# Minibinder mutations at the interface with an Mrr-like domain protein

The target is the restriction system protein Mrr-like N-terminal domain-containing protein from Rhodobacterales.

Target sequence: MFEDDFPLLSTPSLVALIMHKAEAGPITLETCEAALADLFRQANEEPGLPPETLRQRLAEHLSDLEIAGILKPEADGKWRLTERGVAALRQHPDGLDQSDLMQYPEYAAHIRATAHHASGMDPRETSYDQGYKARRDGQPLTANPYAFDSVDHQSWENGWMEAADEEPKG

Starting binder: SKAEELFNYFFEKAVVITAKTLAKNGKEFTPEQKAALRRLFEEHVAGLDDEIEAYKASKKIRKAFIEAALQ

The two are predicted to dock like this:
């Protein structure tokens, strides 16, 4: 399941760990931590990161999967794999990265809303205006929340570049 | 490093856009073409740690690659 040809700490590998664990039954952050620790023990390897960093990474991926509709929280404080999650695991048995998660509309909407909120943008602003303001607020070009091949991605870039062009040469 | 982050970001973007553009024109984006595109990125984009320079270099390479692939 988690084989040597999958890097243990990569995003797809951690997502696959979580999803396969969730396929077997409801999970918590603690059960995912234990599963990751068992994986390193079975491989006779030490993680390159402190336990608290690994916990934070797992928590972030659990949150991303919940937002994407792959995991659903239950009243007992555990997560369960959804029907979408079962299908996603079948199509991506080795895991999903951020670009894969962007195919789910709830995740894509969250990324866009997070970029909007962080920049203080009005939802009625164009993607051009969002990029312009992002640059003025000191955000990097790579903060662009739109899918690479979308019209909004290019428009956001154009706004960011316009704001950069208006700054004094340093 | 920042140069590595910019390289990875713009290379992934170039792969997505090239694959979509070739598909819209009835053409396949092969592993050999992807390797060729990566070599161009290594020659012209690698090591750039300025966002504007990396953006401009990556865009130029991607557009030239797509034009050649559609001919």
């Amino acid at each position: 399941m988690f084989e040597d040809d999958f890097p243990l700490l990569s995003t797809p590998s951690l997502v696959a760990l979580i999803m396969h664990k969730a396929e077997a039954g409801p999970i918590t952050l603690e059960t995912c931590e234990a599963a990751l620790a068992d994986l390193f023990r079975q491989a006779n390897e030490e993680p390159g990161l402190p336990p608290e960093t690994l916990r934070q990474r797992l928590a972030e991926h659990l949150s991303d999967l919940e937002i994407a509709g792959i995991l659903k929280p239950e009243a007992d404080g555990k997560w369960r794999l959804t029907e979408r999650g079962v299908a996603a695991l079948r199509q991506h048995p080795d895991g999903l990265d951020q670009s894969d998660l962007m195919q789910y509309p709830e995740y894509a909407a969250h990324i866009r809303a997070t970029a909007h909120h962080a920049s203080g943008m009005d939802p009625r602003e164009t993607s051009y205006d969002q990029g312009y303001k992002a640059r003025r607020d000191g955000q990097p070009l790579t903060a662009n929340p739109y899918a690479f091949d979308s019209v909004d991605h290019q428009s956001w870039e154009n706004g960011w570049m316009e704001a950069a062009d208006e700054e004094p040469k340093g | 490093s920042k140069a590595e982050e910019l390289f990875n970001y713009f290379f992934e973007k170039a792969v997505v856009i090239t694959a979509k553009t070739l598909a819209k024109n009835g053409k396949e984006f092969t592993p050999e073409q992807k390797a060729a595109l990566r070599r161009l990125f290594e020659e012209h984009v690698a090591g750039l740690d300025d966002e504007i320079e990396a953006y401009k270099a990556s865009k130029k390479i991607r557009k030239a690659f797509i034009e050649a692939a559609l001919q």

All structures and effects described here come from computational predictions of the binding interface, not from measurements.

## Binder helices 1 and 3

Predicted affinity for Glu12Phe is severely compromised relative to the starting binder, the initial working design. In helix 1, Glu12 lies against the target's Phe148. A second aromatic ring might seem a natural partner, yet no reliable complex emerges, so there are no new contacts to explain the loss.

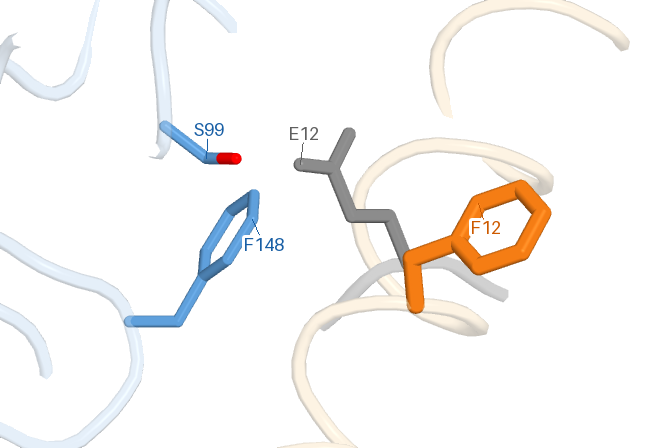
Glu12Phe, overlaid on the earlier pose, near target Ser99 and Phe148, with the old side chain gray, the new one orange and target residues blue. Dashes in these pictures mark polar contacts in a single prediction; the discussion ignores those that don't recur across predictions.

Against the working design, Glu51Ser likely loses on predicted binding. Glu51, in helix 3, rests on the target's Pro140, Leu141 and Trp160 and hydrogen-bonds to the Leu141 backbone. Serine only grazes Leu141 and Trp160, and the binder repositions. It is probably too short to both fill the site and reach a polar partner.

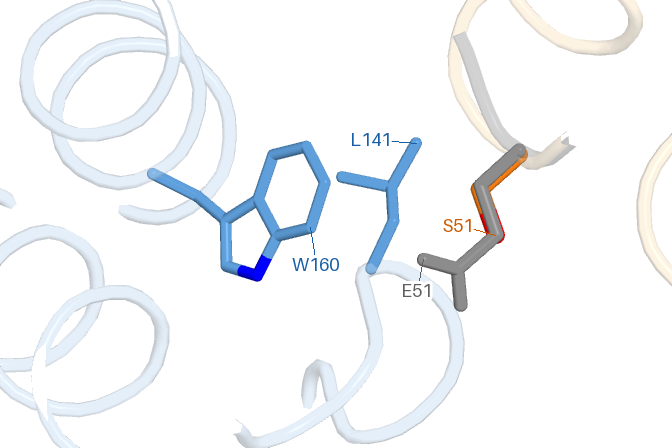
Glu51Ser with target Leu141 and Trp160, the old binder overlaid on the new pose.

Lys13Phe is predicted to bind more loosely than the working design. Lys13, in helix 1, lies along the target's Phe148, hydrogen-bonds to His153 and forms a salt bridge with Glu157. Phenylalanine touches both rings but makes neither polar bond. The binder moves, bringing its Ile17 against target Asp149 and its Tyr55 into a hydrogen bond with Glu157, which apparently does not make up for the missing charged tip.

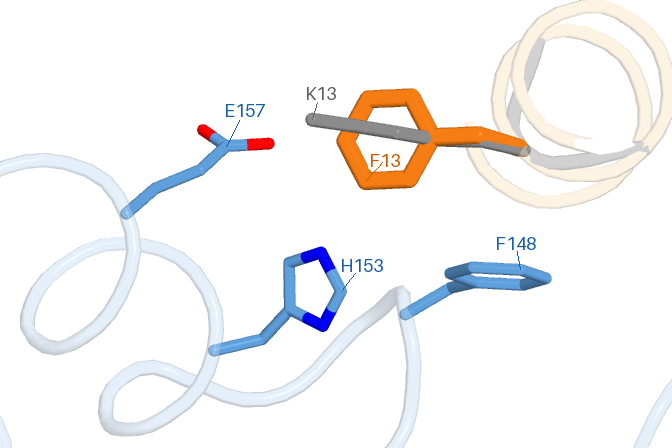
Lys13Phe with target Phe148, His153 and Glu157, the old binder overlaid on the new pose.

For Leu6Ile + Tyr9Arg + Glu51Asn + Tyr55Arg, computed affinity falls sharply. Besides Glu51 and the peripheral Leu6, this replaces two binder rings: Tyr9, which covers target Thr142 and Phe148, and Tyr55, which covers Leu141, Glu157 and Met161. Arginines may suit these largely nonpolar surfaces poorly, but the complex is too uncertain to show this, and no mutation is isolated.

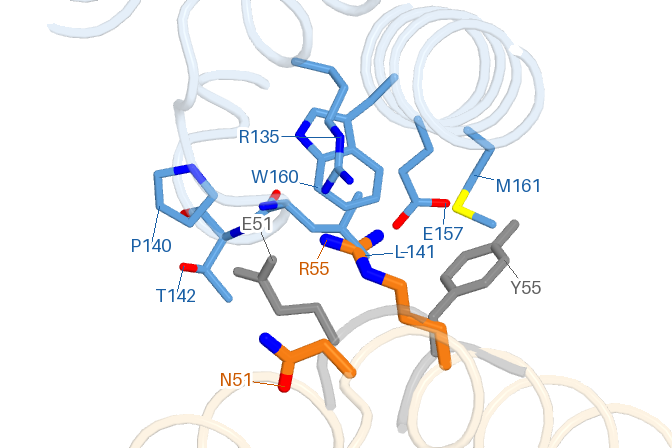
Tyr55Arg and Glu51Asn, overlaid on the earlier pose, near target Pro140, Leu141, Glu157, Trp160 and Met161.

Compared with the working design, Leu6Ile + Glu51Trp likely loses heavily on predicted binding, and yields no dependable binding mode. Leu6 of helix 1 only brushes target Thr142, whereas Glu51 makes a backbone hydrogen bond. Tryptophan may be too bulky for that site, although the branched isoleucine could also contribute.

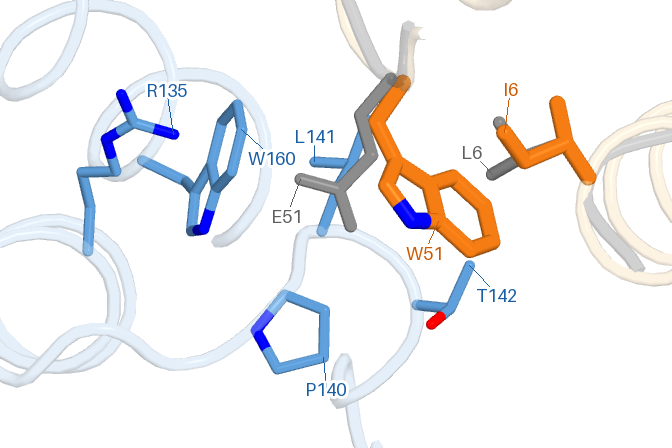
Glu51Trp and Leu6Ile, overlaid on the earlier pose, near target Pro140, Leu141, Thr142 and Trp160.

Glu12Lys + Ile52Thr is probably a looser binder than the working design, according to the prediction. Lys12 keeps the contact with target Phe148 and adds Phe2, while the binder's Ile17 gains Asp149. In helix 3, Ile52 spans the target's Trp160 and Met161, but the smaller, more polar threonine retains only Met161. Reduced hydrophobic coverage is a plausible cause, though the charge reversal at position 12 cannot be excluded.

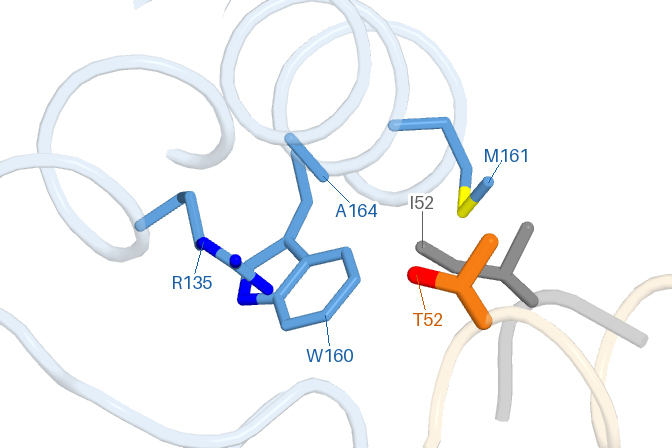
Ile52Thr with target Arg135, Trp160, Met161 and Ala164.

With Leu6Tyr + Tyr9Phe + Lys13Phe + Glu51Arg, expected affinity is greatly compromised, and the binder cannot be placed with confidence. The design removes the Lys13 salt bridge, a change already unfavorable alone, and puts a positive charge at position 51 near target Arg135. The individual effects cannot be separated.

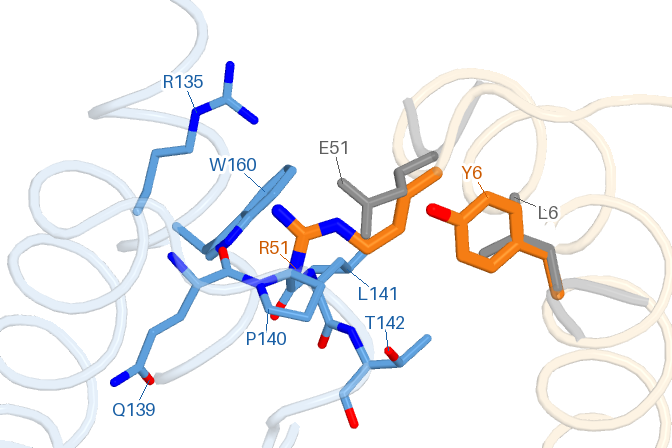
Glu51Arg and Leu6Tyr, overlaid on the earlier pose, near target Arg135, Pro140, Leu141, Thr142 and Trp160.

## Position 12, the binder loop and neighboring helices

Against the working design, Glu12Gln + Phe29Gln + Ala57Val + Arg62Glu likely wins on predicted binding, and all four mutations are carried forward. Where Glu12 touched target Phe148, Gln12 hydrogen-bonds to Glu45 and rests against Pro47. A neutral amide can donate a hydrogen bond to a carboxylate that would repel glutamate, which may help the binder engage this acidic loop.

The binder's Asn8, Tyr9 and Val15 also gain contacts with target Glu46, Leu49 and Pro7, respectively, while its Lys20 loses a salt bridge to Asp149. Gln29, in the binder loop, just reaches Pro7; positions 57 and 62 in helix 3 make no lasting contact. The gain belongs to the four mutations together.

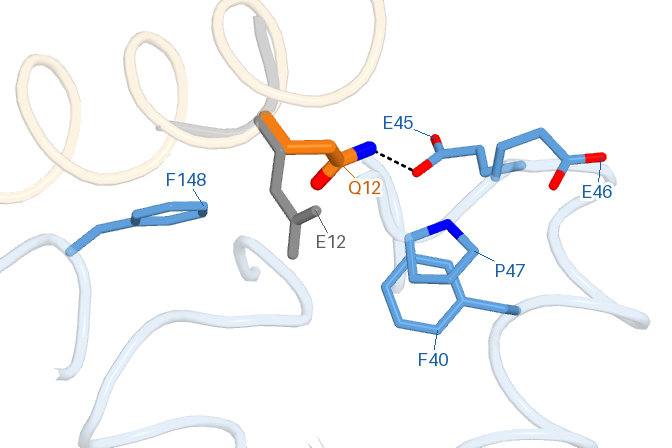
Glu12Gln with target Phe40, Glu45, Glu46, Pro47 and Phe148, the old binder overlaid on the new pose.

Glu28Val is predicted to be looser than the new working design. Neither side chain at this loop position consistently touches the target, yet three binder contacts disappear: Asn8 with target Glu46, Gln12 with Glu45, and Val16 with Leu9. The effect seems indirect, and the contacts do not reveal its origin.

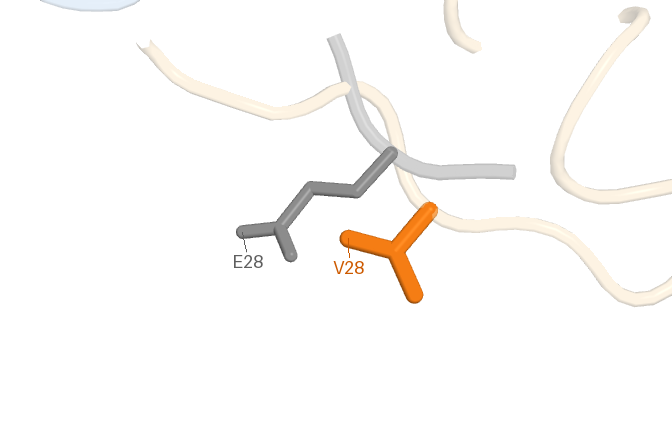
Glu28Val, with no target residue close enough to be drawn.

Modelled affinity for Tyr9Leu + Lys34Gln drops steeply, with no credible complex. In the working design, Tyr9 bridges target Leu49, Thr142 and Phe148, and Lys34 of helix 2 forms a salt bridge with Glu45. Leucine lacks the ring's reach and glutamine lacks the charge, so either could be responsible.

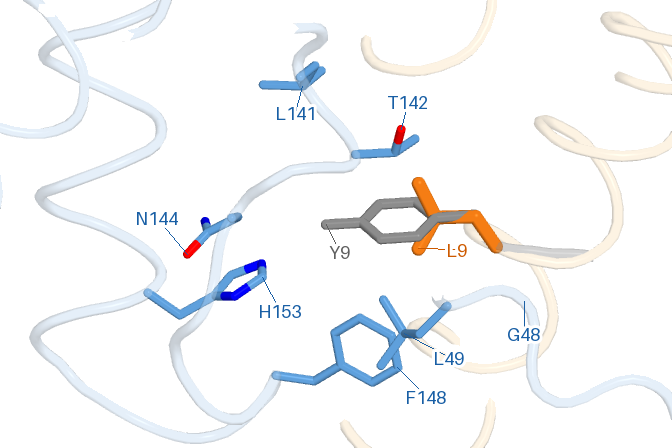
Tyr9Leu, overlaid on the earlier pose, near target Leu49, Thr142 and Phe148.

Relative to the working design, Asn8Asp + Gln29Phe + Lys34Tyr + Ile52Glu likely loses by a wide margin on predicted binding. Binder positions 8, 29 and 34 lose their respective contacts with target Glu46, Pro7 and Glu45. Glu52 gives up Met161, keeps Trp160, and gains Ala164 and a salt bridge to Arg135.

The binder settles differently: Gln12 leaves target Glu45 for Phe148, Tyr9 and Val15 lose Leu49 and Pro7, and Tyr55 hydrogen-bonds to Glu157. Adding negative charge and removing positive charge beside the acidic loop may cost more than the new salt bridge returns.

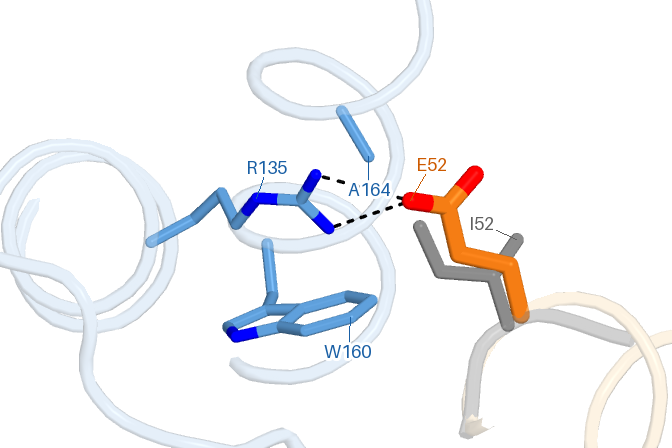
Ile52Glu with target Arg135, Trp160 and Ala164, the old binder overlaid on the new pose.

## Position 51 and the face of helix 1

Glu51His is predicted to bind more tightly than the working design and is carried forward. Glutamate touched target Pro140 and Trp160 and hydrogen-bonded to the Leu141 backbone. Histidine instead lies across Pro140, Leu141 and Thr142 and hydrogen-bonds to Thr142. Its compact polar ring appears to supply both surface coverage and a well-placed hydrogen bond, which serine did not. Elsewhere, the binder's Gln12 gains a hydrogen bond to the target's Glu46 backbone, while Lys20 loses its close fit against Asp149.

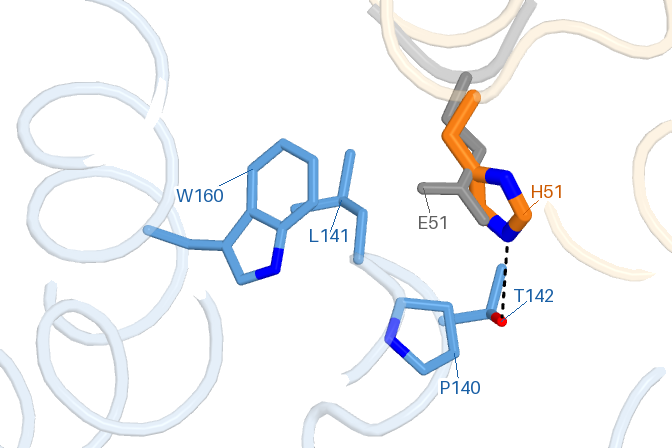
Glu51His with target Pro140, Leu141, Thr142 and Trp160.

For Lys13Arg + Ala19Lys + Lys20Leu + Lys34Arg, predicted affinity is essentially unaltered, and the working design stays. Arg13 reproduces the lysine's interactions with target Phe148, His153 and Glu157. Arg34 keeps the Glu45 salt bridge and adds contact with Phe6 and a hydrogen bond to the Pro7 backbone. Lys19 reaches target Leu8, but Leu20 forfeits a hydrogen bond to the Asp149 backbone. Gains and losses may cancel, and arginine appears tolerated in both salt bridges.

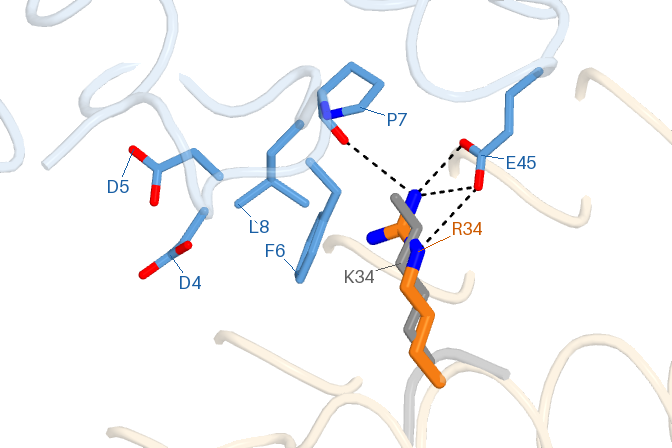
Lys34Arg with target Phe6, Pro7, Leu8 and Glu45.

Against the working design, Ala19Val likely loses badly on predicted binding. Ala19, in helix 1, has no persistent target contact, whereas valine meets Ser99 and Met102 in a displaced complex. The binder's Lys20 again lies against target Asp149, but Asn8, Tyr9 and Gln12 lose their links to Glu46, Leu49 and Glu45. Size alone is an unlikely explanation, since the preceding design accommodates lysine here. Branching close to the helix backbone may be the difficulty.

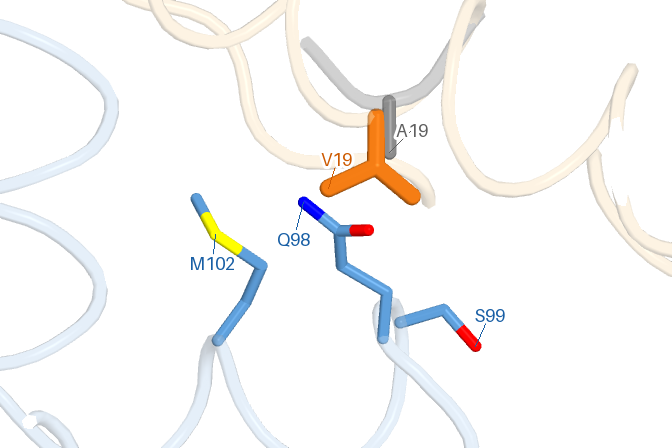
Ala19Val with target Gln98, Ser99 and Met102, the old binder overlaid on the new pose.

Leu6Ile + Tyr9Asn + Lys13Asn + Lys34Tyr is expected to be far looser than the working design, and gives no trustworthy complex. It removes the Tyr9 ring together with the binder's salt bridges to target Glu157 and Glu45. Any of these losses could matter.

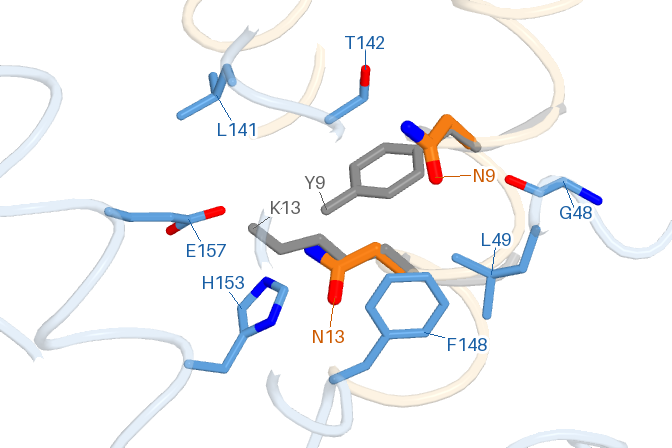
Tyr9Asn and Lys13Asn, overlaid on the earlier pose, near target Leu49, Thr142, Phe148, His153 and Glu157.

With Lys13Asn alone, computed affinity is severely compromised, and the binding mode is again unresolved. This mutation is therefore sufficient for a large predicted loss. Short, neutral asparagine presumably cannot extend along target Phe148 to His153 and Glu157. Together with the phenylalanine and arginine designs, this suggests a need for both length and positive charge.

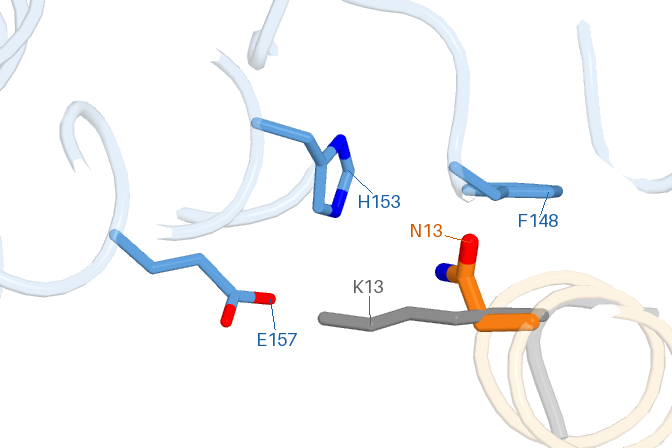
Lys13Asn, overlaid on the earlier pose, near target Phe148, His153 and Glu157.

## Positions flanking the contact face

Compared with the working design, Ala14Gly + Glu28Thr likely wins on predicted binding, and both mutations are retained. Neither position, in helix 1 or the loop, makes steady contact before or after. The only contact gained is the binder's Lys20 settling back against target Asp149. This does little to explain the improvement, particularly as glycine usually destabilizes helices, and neither mutation can be credited alone.

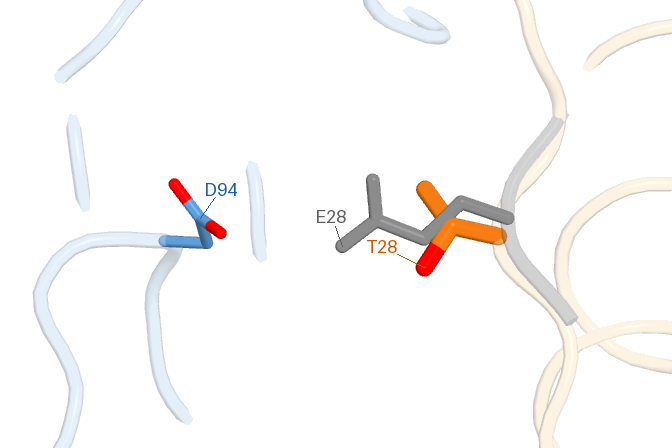
Glu28Thr with target Asp94.

Leu6Met + Ile17Glu is predicted to bind much more loosely than the working design, with no well-defined complex. Both original helix 1 residues make only light contact, Leu6 with target Thr142 and Ile17 with Phe148 and Asp149. Glutamate may be repelled by Asp149, but every design altering Leu6 also fares poorly, always alongside other mutations, so the cause remains open.

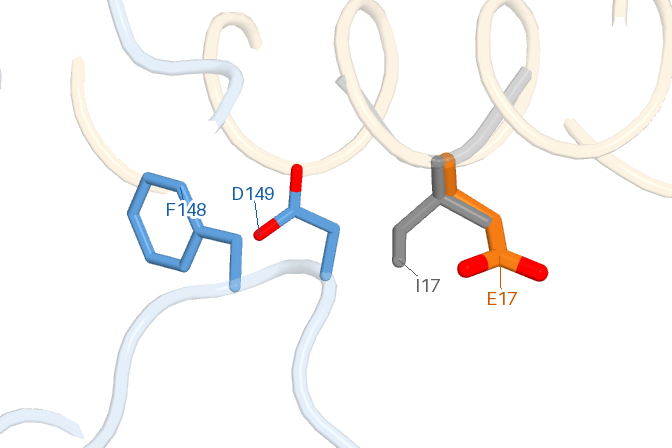
Ile17Glu, overlaid on the earlier pose, near target Phe148 and Asp149.

## The final complex

The best design carries Glu12Gln + Ala14Gly + Glu28Thr + Phe29Gln + Glu51His + Ala57Val + Arg62Glu. It is predicted to bind far better than the starting binder, through a confidently modelled interface.

Final binder: SKAEELFNYFFQKGVVITAKTLAKNGKTQTPEQKAALRRLFEEHVAGLDDHIEAYKVSKKIEKAFIEAALQ

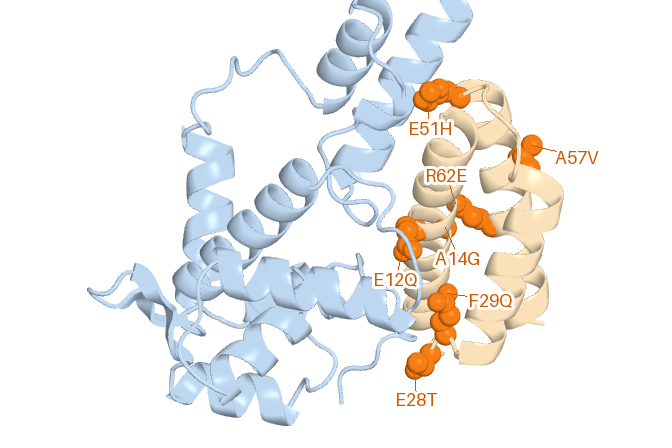
The final complex, with the target pale blue, the binder pale orange and side chains that differ from the start as orange spheres.

## What the target favors

In helix 1, the predictions favor a long, positively charged side chain at position 13, lysine or probably arginine, running past target Phe148 to Glu157. They also favor keeping Tyr9 across Leu49, Thr142 and Phe148, although it is never mutated alone. The target's Glu45 and Glu46 appear best matched by neutral amides at binder positions 8 and 12 and a positive charge at 34 in helix 2. The binder's Val15 and Val16 extend the interface over target Pro7, Leu9 and Phe148, and Lys20 holds the Asp149 backbone.

In helix 3, the predictions favor histidine at position 51, a moderately sized polar ring that covers target Pro140 to Thr142. Nonpolar surface from the binder's Ile52 and Tyr55, with Phe10 from helix 1, appears to suit the patch formed by target Leu141, Trp160 and Met161.

Single mutations argue against phenylalanine at binder positions 12 and 13, asparagine at 13, serine at 51, and valine at 19 or 28. Combined mutations suggest, less firmly, avoiding polar replacements at 52, changes to Leu6, and acidic side chains facing the target's Glu45, Glu46 or Asp149.